# Mutating a helical minibinder against a Nitrospirota PilZ domain protein

The target is a PilZ domain-containing protein from Nitrospirota, and the sequence used here may be only one domain of it.

Target sequence: MKYPVSSSLRHKGKVLELDAAREVVTLMGINGEPIGSLSWDFVIDQILAYRKPPVQKEVRSEPRISLAFKVRYNTPEGQRFESRAGGIGGGGLFIESQAPLPVGTKLAMEFSLPEQPSEWLPAKGVVAWVCPKADQYTFSPGMGVRFSDINPDTRDRILKLVKMVQGTGRAA

The binder is an 80-residue miniprotein with four helices.

Starting binder sequence: SKVSRMKLKTLGEIKAMTPDELAEELREVQRHVQIRRALKEAGDPEFDPKVFKEYRKNRRDLLKMYSAKTGFLELLWDRM

Backbone model:
């Protein structure tokens, strides 16, 4: 299902495609090329966070830090990549890539935290959104990955690291 | 425990709903979709693929109408 973009000045003339089989929305360029994709889960989360609850104080639901991390990941097709993670929080991380994978791609990952850089921590995730281009409000080109399977101890270490960096304003 | 069902809105009802009403309906339908997805992934005999398809179609119709009335999908890309 496709319809033209009419409200966004930045993307006017492009096409939005709702893909029911993949449960994504894709921004299509003027020539029909896919520019980027968002999962319906992510979009619905954004709708609900933006509107509810209206009396809550404005705080990010998952705090993140901009410390650079190394990440290794395998695609379902068996390709292996090593990249930088642009940000990390308890719910996921951002993987920098000039060729980000499609939304919905399942990844087996290992990442290194700065507190123990020689240790590689395993996790599984799903690509939740794709950043087609860096701009003043987004990361580098790449993909946001939501953790689907991560050791609770690892999640706690991430959360403690985030709290430490934010609470002190100093480097760990 | 038993999987509950909700009354899904018709397309005519969806077209008449305000953005606030659409968002609240999306909240409920999304919750039911996630429950049924978990049943499918677990191989639970309570999973019914026809019912799951009905919920996902209804969610799509709600999402499309919400975007049509608010421009949210287009504007979300501006923030990305």
């Amino acid at each position: 299902m496709k319809y033209p973009v009419s409200s966004s000045l930045r993307h006017k003339g492009k096409v939005l495609e709702l893909d029911a089989a993949r449960e994504v929305v894709t921004l299509m360029g003027i020539n029909g090329e896919p520019i980027g994709s968002l999962s319906w889960d992510f979009v619905i989360d954004q709708i609900l966070a933006y509107r509810k609850p209206p009396v809550q104080k404005e705080v990010r639901s998952e705090p993140r830090i901009s410390l650079a991390f190394k990440v290794r990941y395998n695609t379902p097709e068996g390709q292996r990549f090593e990249s930088r993670a642009g940000g990390i929080g308890g719910g996921g991380l951002f993987i920098e890539s000039q060729a980000p994978l499609p939304v919905g791609t399942k990844l087996a990952m290992e990442f290194s935290l700065p507190e123990q850089p020689s240790e590689w921590l395993p996790a599984k995730g799903v690509v939740a959104w794709v950043c087609p281009k860096a701009d003043q409000y987004t990361f580098s080109p790449g993909m946001g990955v939501r953790f689907s399977d991560i050791n609770p101890d690892t999640r706690d270490r991430i959360l403690k690291l985030v709290k430490m960096v934010q609470g002190t304003g100093r480097a760990a | 425990s038993k999987v509950s069902r909700m009354k899904l809105k018709t397309l005519g009802e969806i077209k008449a709903m305000t953005p606030d009403e659409l968002a609240e309906e999306l909240r409920e339908v999304q919750r039911h979709v996630q429950i049924r997805r978990a049943l499918k992934e677990a191989g639970d005999p309570e999973f019914d693929p026809k019912v799951f398809k009905e919920y996902r179609k209804n969610r799509r119709d709600l999402l499309k109408m919400y975007s049509a009335k608010t421009g949210f999908l287009e504007l979300l890309w501006d923030r990305m």

The site lies mainly in the target's N-terminal portion. A helix running from Trp40 to Arg51 offers hydrophobic side chains alongside the acidic Asp41 and Asp45. Next to it are strands carrying Leu16, Val25, Leu27 and Leu38, and a serine-rich loop that takes in Ser6, Ser7 and Ser8. The binder's second and third helices lie against the target helix, while its fourth reaches the strands and the loop.

All structures and effects on binding described here come from computation, not experiment. Each variant is made from, and compared with, the best design up to that point, which I call the reference.

## The fourth helix, target Tyr50 and the serine loop

If the binder takes on L75F, its engagement with the target is predicted to improve. Binder Leu75 has no persistent contact with the target, whereas Phe75 rests against target Tyr50, near the end of the target helix. Binder Arg79 also picks up a hydrogen bond to that tyrosine. The larger, flat ring probably reaches an aromatic surface that leucine leaves uncovered. L75F is carried forward, and this variant becomes the reference.

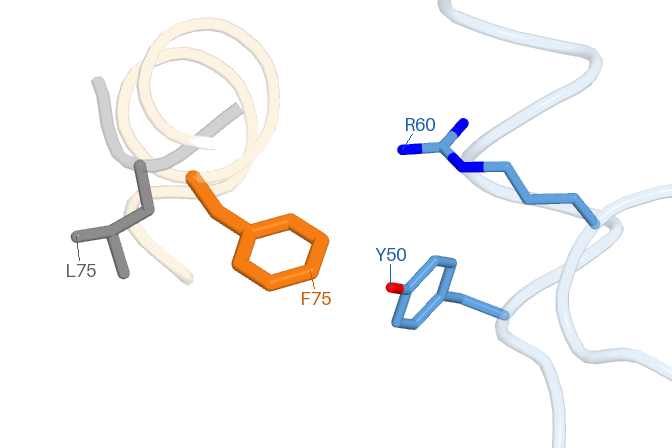
L75F beside target Tyr50 and Arg60, with the old side chain in gray, the new one in orange and target residues in blue. Here and below, any dashes link polar atoms that lie close in one sampled model; the text follows the consensus of the predictions, so the two can differ.

For E74D, the computed verdict is detrimental. Binder Glu74 lies against target Val5 and Ser7, and hydrogen bonds to the Ser7 side chain and the backbone from Ser6 to Ser8. Aspartate keeps most of this but loses the Ser8 backbone, and the bond from binder Arg79 to target Tyr50 goes too. Since the charge is unchanged, I suspect reach: a carboxylate on a shorter side chain may sit less comfortably against the loop. Glu74 stays.

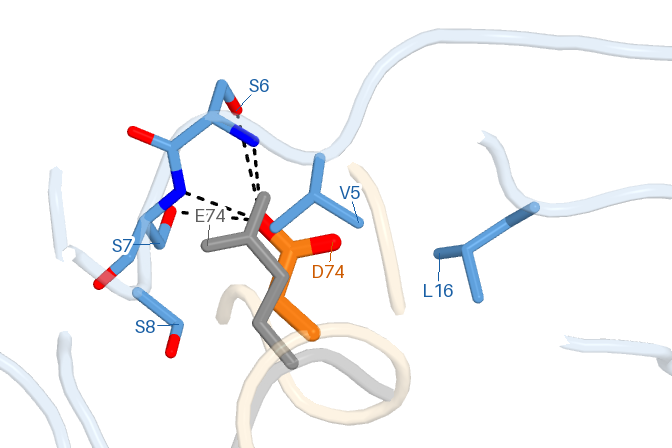
E74D with target Val5, Ser6, Ser7, Ser8 and Leu16, the old binder overlaid on the new pose.

With D78N, predicted binding holds about level. Binder Asp78 hydrogen bonds to target Ser8 and makes a backbone-mediated bond with target Arg10. Asn78 gives up Arg10 and bonds to Ser7 and Ser8 instead. Nearby, the binder gains contact with target Tyr3 while its Glu74 and Trp77 lose bonds to the loop. Serine hydroxyls can partner either an amide or a carboxylate, which may be why the charge seems dispensable. The reference keeps Asp78.

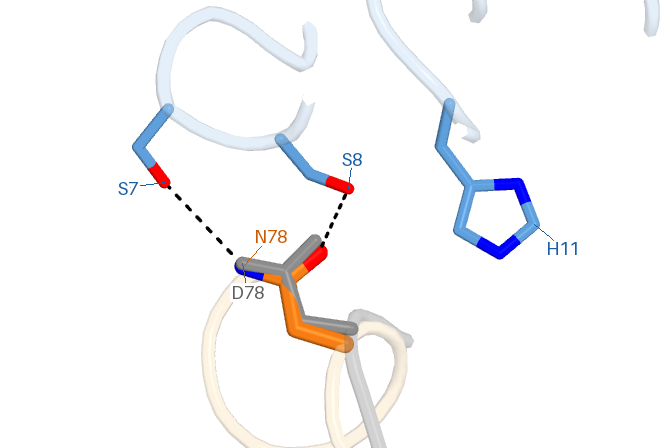
D78N with target Ser7, Ser8 and His11, the old binder overlaid on the new pose.

## The target helix and the N-terminal strand

The R59H variant looks, by prediction, like a better binder than the reference. Arg59, in the binder's third helix, forms salt bridges with target Glu23 and Asp41 and touches Ile44. His59 gives up the bridges and settles against target Trp40 and Ile44. Binder Gln34 gains a hydrogen bond to target Asp41, and binder Arg56 gains one to the backbone of target Ala20.

A compact ring may suit this hydrophobic patch better than a long, charged chain. The bridges may also be partly redundant, since binder Arg37 pairs with the same acids in the starting design. The reference now carries L75F+R59H.

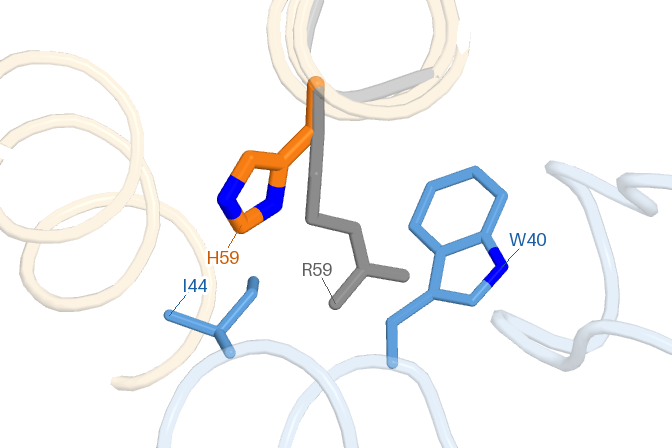
R59H with target Trp40 and Ile44, the old binder overlaid on the new pose.

Given R79K, the binder is expected to bind about as well as before. Binder Arg79 hydrogen bonds to target Tyr50, while lysine only grazes it. That bond evidently matters little, which suggests that the earlier gain from L75F owes more to the ring itself. The mutation is not kept.

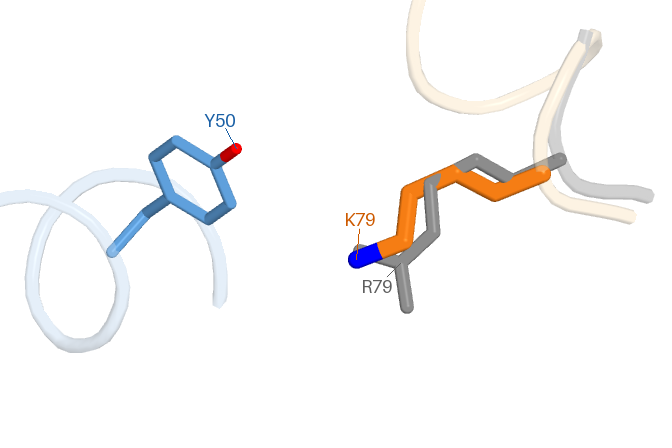
R79K with target Tyr50, the old binder overlaid on the new pose.

Introducing K64L is predicted to impair engagement. Binder Lys64, in the third helix, lies against Met1 and Tyr3 of the target's N-terminal strand, and leucine touches the same residues. The binder sits differently, however: its Glu74 trades target Ser6 for a hydrogen bond to Ser7, and its Asp78 loses a bond to target His11. The local contacts do not explain the loss, though a branched side chain might nudge the binder out of its preferred position. Lys64 stays.

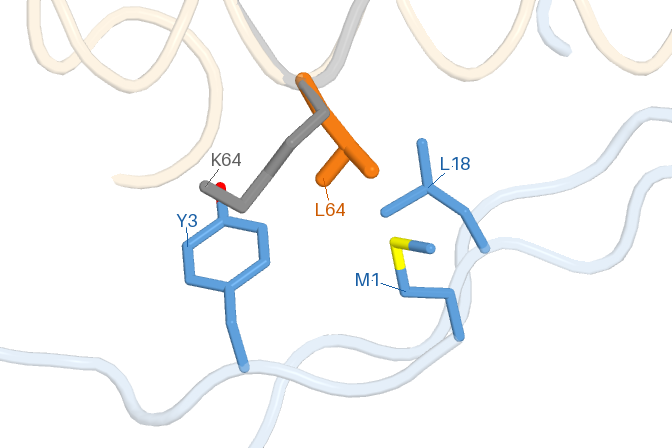
K64L with target Met1, Tyr3 and Leu18, the old binder overlaid on the new pose.

## The periphery and the target's hydrophobic strands

A16G comes out as inconsequential in the calculation. Position 16 is in the binder's first helix, and neither alanine nor glycine makes lasting contact with the target. The binder moves in the model, and its Asp78 loses the backbone-mediated bond with target Arg10, at no evident cost. The reference is unchanged.

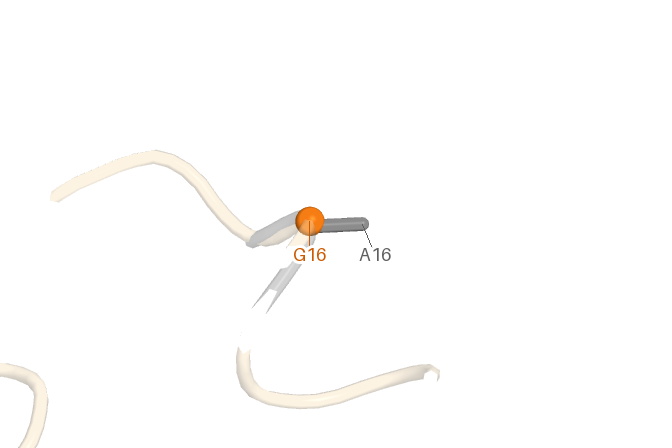
A16G, the old binder overlaid on the new pose, with no target residue close enough to draw.

With W77Q, predicted binding worsens sharply. Binder Trp77, in the fourth helix, spreads across target His11, Leu16, Leu27, Gly36, Ser37 and Leu38. Glutamine retains only His11 and Leu27. The binder also repositions, with its Glu74 losing contact with target Ser6 and the Ser8 backbone, and its Arg56 losing the bond to the target Ala20 backbone. The likely reason is that a slim, polar amide cannot cover this largely hydrophobic surface as an aromatic ring does. The mutation is dropped.

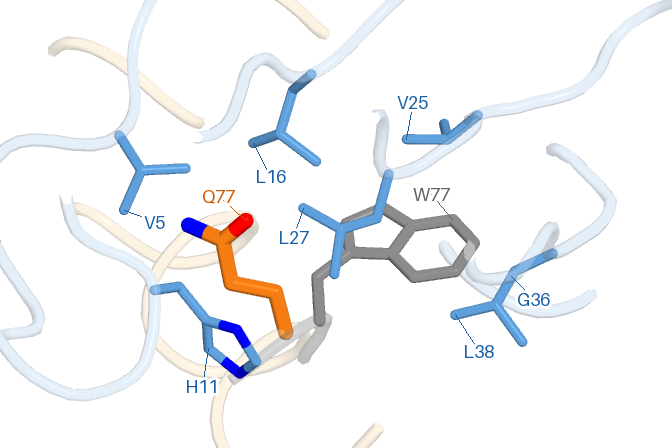
W77Q with target Val5, His11, Leu16, Val25, Leu27, Gly36 and Leu38.

The modelled E24Q variant looks neither better nor worse than the reference. Position 24, in the binder's second helix, has no stable target partner as either acid or amide, so removing the charge breaks no interaction there. As with A16G, the binder moves and the bond between its Asp78 and target Arg10 lapses without consequence. Glu24 remains.

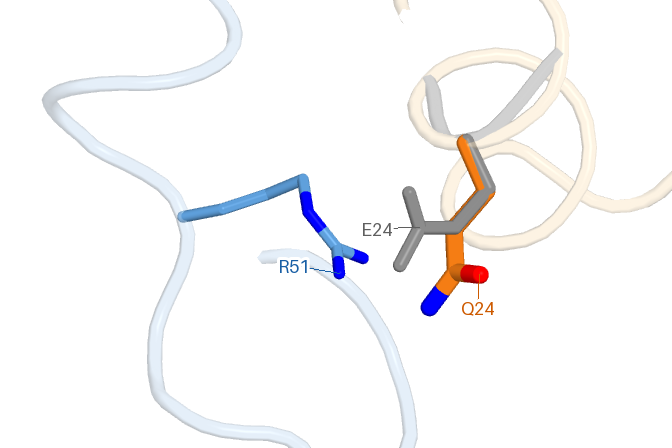
E24Q with target Arg51, the old binder overlaid on the new pose.

If given A68G, the binder will likely bind no differently. Neither residue at this third-helix position engages the target. Binder Glu74 lets go of target Ser6 and leans against Ser8 instead, another sign that the details along this loop can vary. Ala68 is retained.

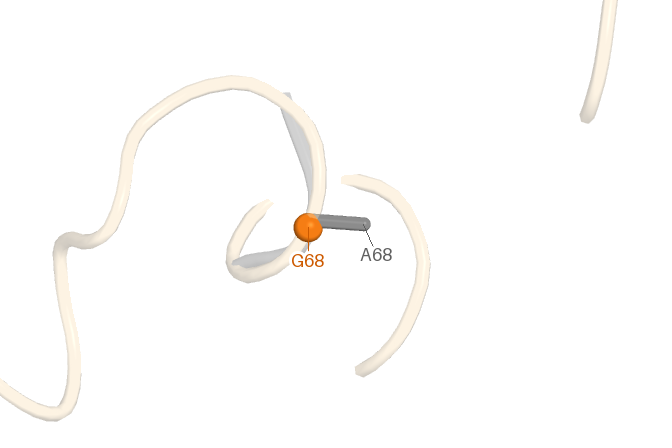
A68G, the old binder overlaid on the new pose, with no target residue close enough to draw.

Taking on W77F is predicted to enhance engagement. Binder Phe77 keeps the tryptophan's contacts with target Leu16, Leu27, Gly36 and Leu38, and exchanges His11 and Ser37 for Val25 and Thr26. Binder Leu63 and Lys64 now reach target Leu18 as well. Hydrogen bonds are lost from binder Gln34, Ser67 and Glu74, to target Asp41, Tyr3 and Ser6 respectively.

Together with the glutamine result, this suggests that the pocket wants a hydrophobic ring, and that the smaller, wholly nonpolar phenyl seats better than the indole. The reference becomes L75F+R59H+W77F.

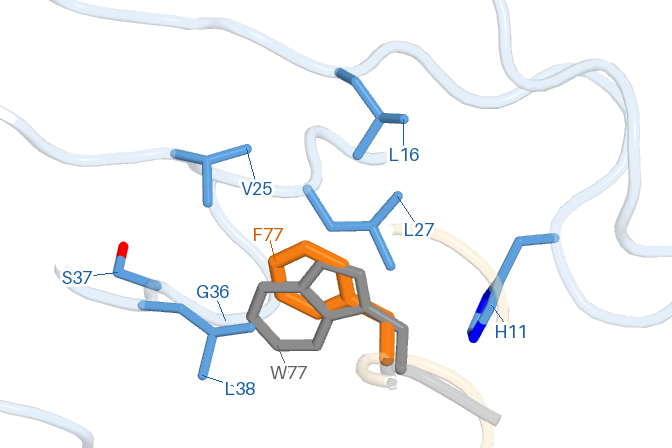
W77F with target His11, Leu16, Val25, Leu27, Gly36, Ser37 and Leu38, the old binder overlaid on the new pose.

## Around target Leu38, Asp41 and Val43

The computed effect of M80E is unfavorable. Met80, the binder's C-terminal residue, lies against target Leu38, and glutamate finds no lasting partner. A new hydrogen bond from binder Arg79 to target Gln46 does not make up the difference. Methionine probably helps cover the edge of the hydrophobic patch, where a carboxylate would rather face water. Met80 stays.

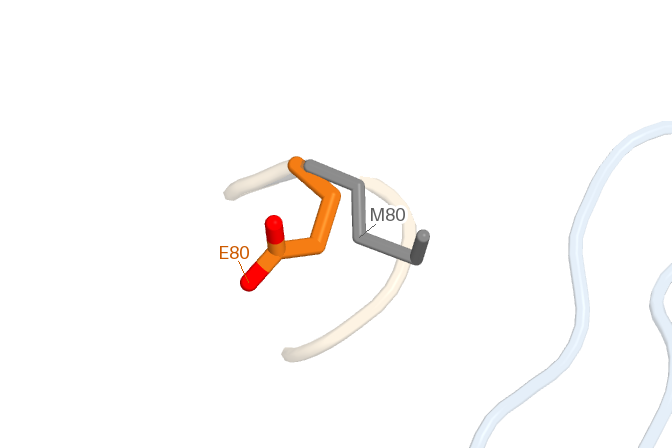
M80E, the old binder overlaid on the new pose, with no target residue close enough to draw.

With Q30G, modelled binding weakens. Binder Gln30, in the second helix, hydrogen bonds to target Asp41 and Asp45 and lies against Ile44. Glycine does none of this. The binder also loses its Leu26 contact with target Ile44 and its Arg37 salt bridge with target Asp41. At target Arg51, binder Glu24 replaces Asp20 as the salt-bridge partner, and the like-charged binder Arg27 comes close.

Glutamine seems well matched to this spot, with an amide for the acids and methylenes for the isoleucine. Glycine may additionally loosen the helix. Gln30 is kept.

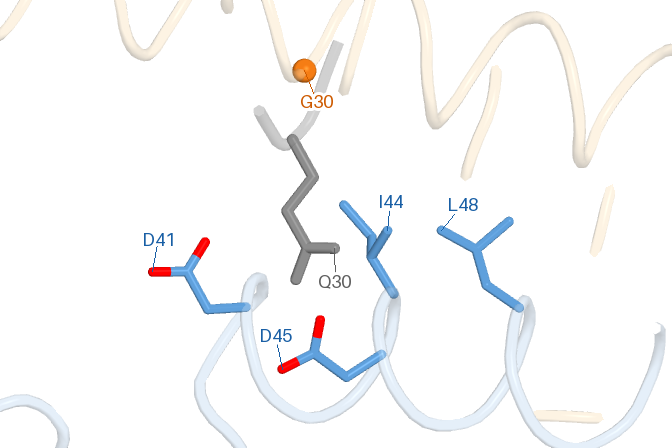
Q30G with target Asp41, Ile44, Asp45 and Leu48.

The S67L variant is predicted to be a far worse binder than the reference. Binder Ser67, in the third helix, only brushes target Tyr3, and leucine makes just glancing contact with target Leu18 and Val43. Elsewhere, binder His59 comes off target Trp40, Gln30 loses its bond to target Asp41, and Arg56 loses the target Ala21 backbone. Gains such as a salt bridge from binder Arg56 to target Glu23 do not compensate.

The serine's own contacts cannot account for so large an effect. My inference is that space is tight and the extra bulk disturbs the seating of its neighbors. Ser67 stays.

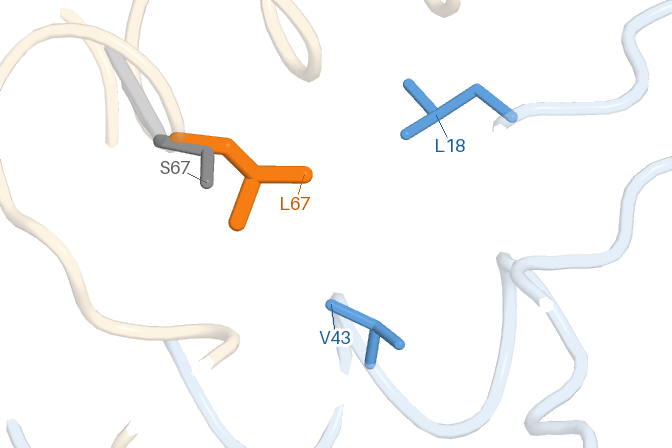
S67L with target Leu18 and Val43, the old binder overlaid on the new pose.

With E41D, the binder is expected to bind much as it did. Binder Glu41, in the second helix, forms a salt bridge with target Lys106 that the shorter aspartate does not make. Meanwhile, binder Gln34 regains its hydrogen bond to target Asp41. Either the bridge contributes little or the regained bond offsets it. The reference keeps Glu41.

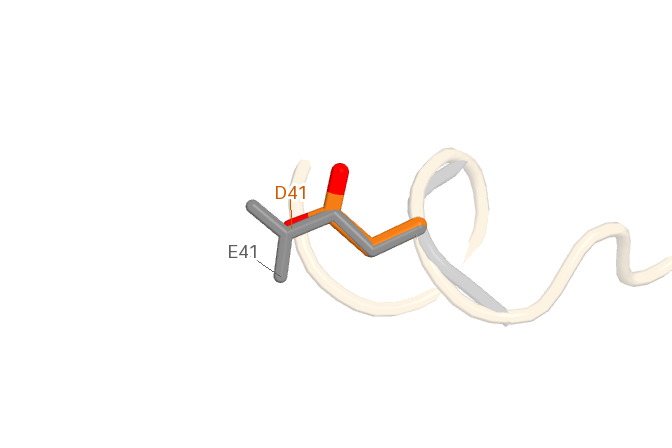
E41D, the old binder overlaid on the new pose, with no target residue close enough to draw.

## What this target wants

The best design overall carries L75F+R59H+W77F. It is predicted to bind far better than the starting design, and its interface is modelled with confidence.

Final binder sequence: SKVSRMKLKTLGEIKAMTPDELAEELREVQRHVQIRRALKEAGDPEFDPKVFKEYRKNHRDLLKMYSAKTGFLEFLFDRM

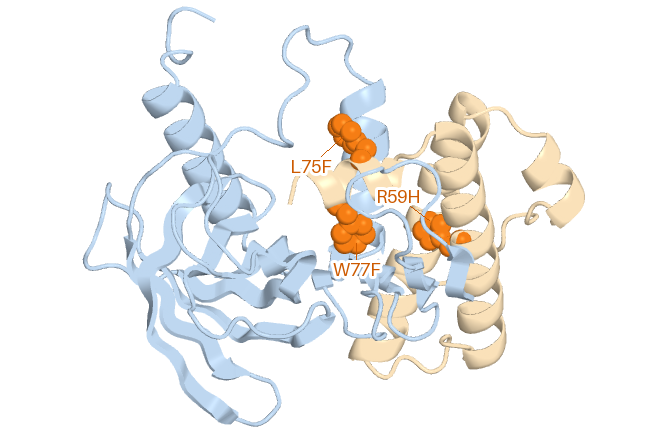
The whole final complex, with the target in pale blue, the binder in pale orange and the side chains that differ from the start as orange spheres.

The predictions favor rings against the target's hydrophobic surfaces. Binder position 77 does best with phenylalanine among target Leu16, Val25, Leu27 and Leu38, with tryptophan behind it and glutamine far behind. Phenylalanine at 75 covers target Tyr50, histidine at 59 meets target Trp40 and Ile44, and methionine at 80 adds cover for target Leu38. Binder Leu63, Tyr66, Phe72, Leu73 and Leu76 complete the modelled core, though none is mutated here.

Among polar contacts, the predictions favor glutamine at binder position 30, facing target Asp41 and Asp45, and the longer acid, glutamate, at 74 along the serine loop. Lysine is preferred to leucine at 64, and position 67 probably needs to stay small. Binder positions 16, 24, 41, 68, 78 and 79 tolerate the conservative changes tried, without predicted gain.

The calculations argue against polar or charged replacements on the hydrophobic strands, stripping the side chain from position 30, and adding leucine simply because hydrophobic target residues are nearby. Nor is every salt bridge or hydrogen bond worth protecting: at positions 59 and 77, the favored designs give some up and appear to fit the target's nonpolar surface better.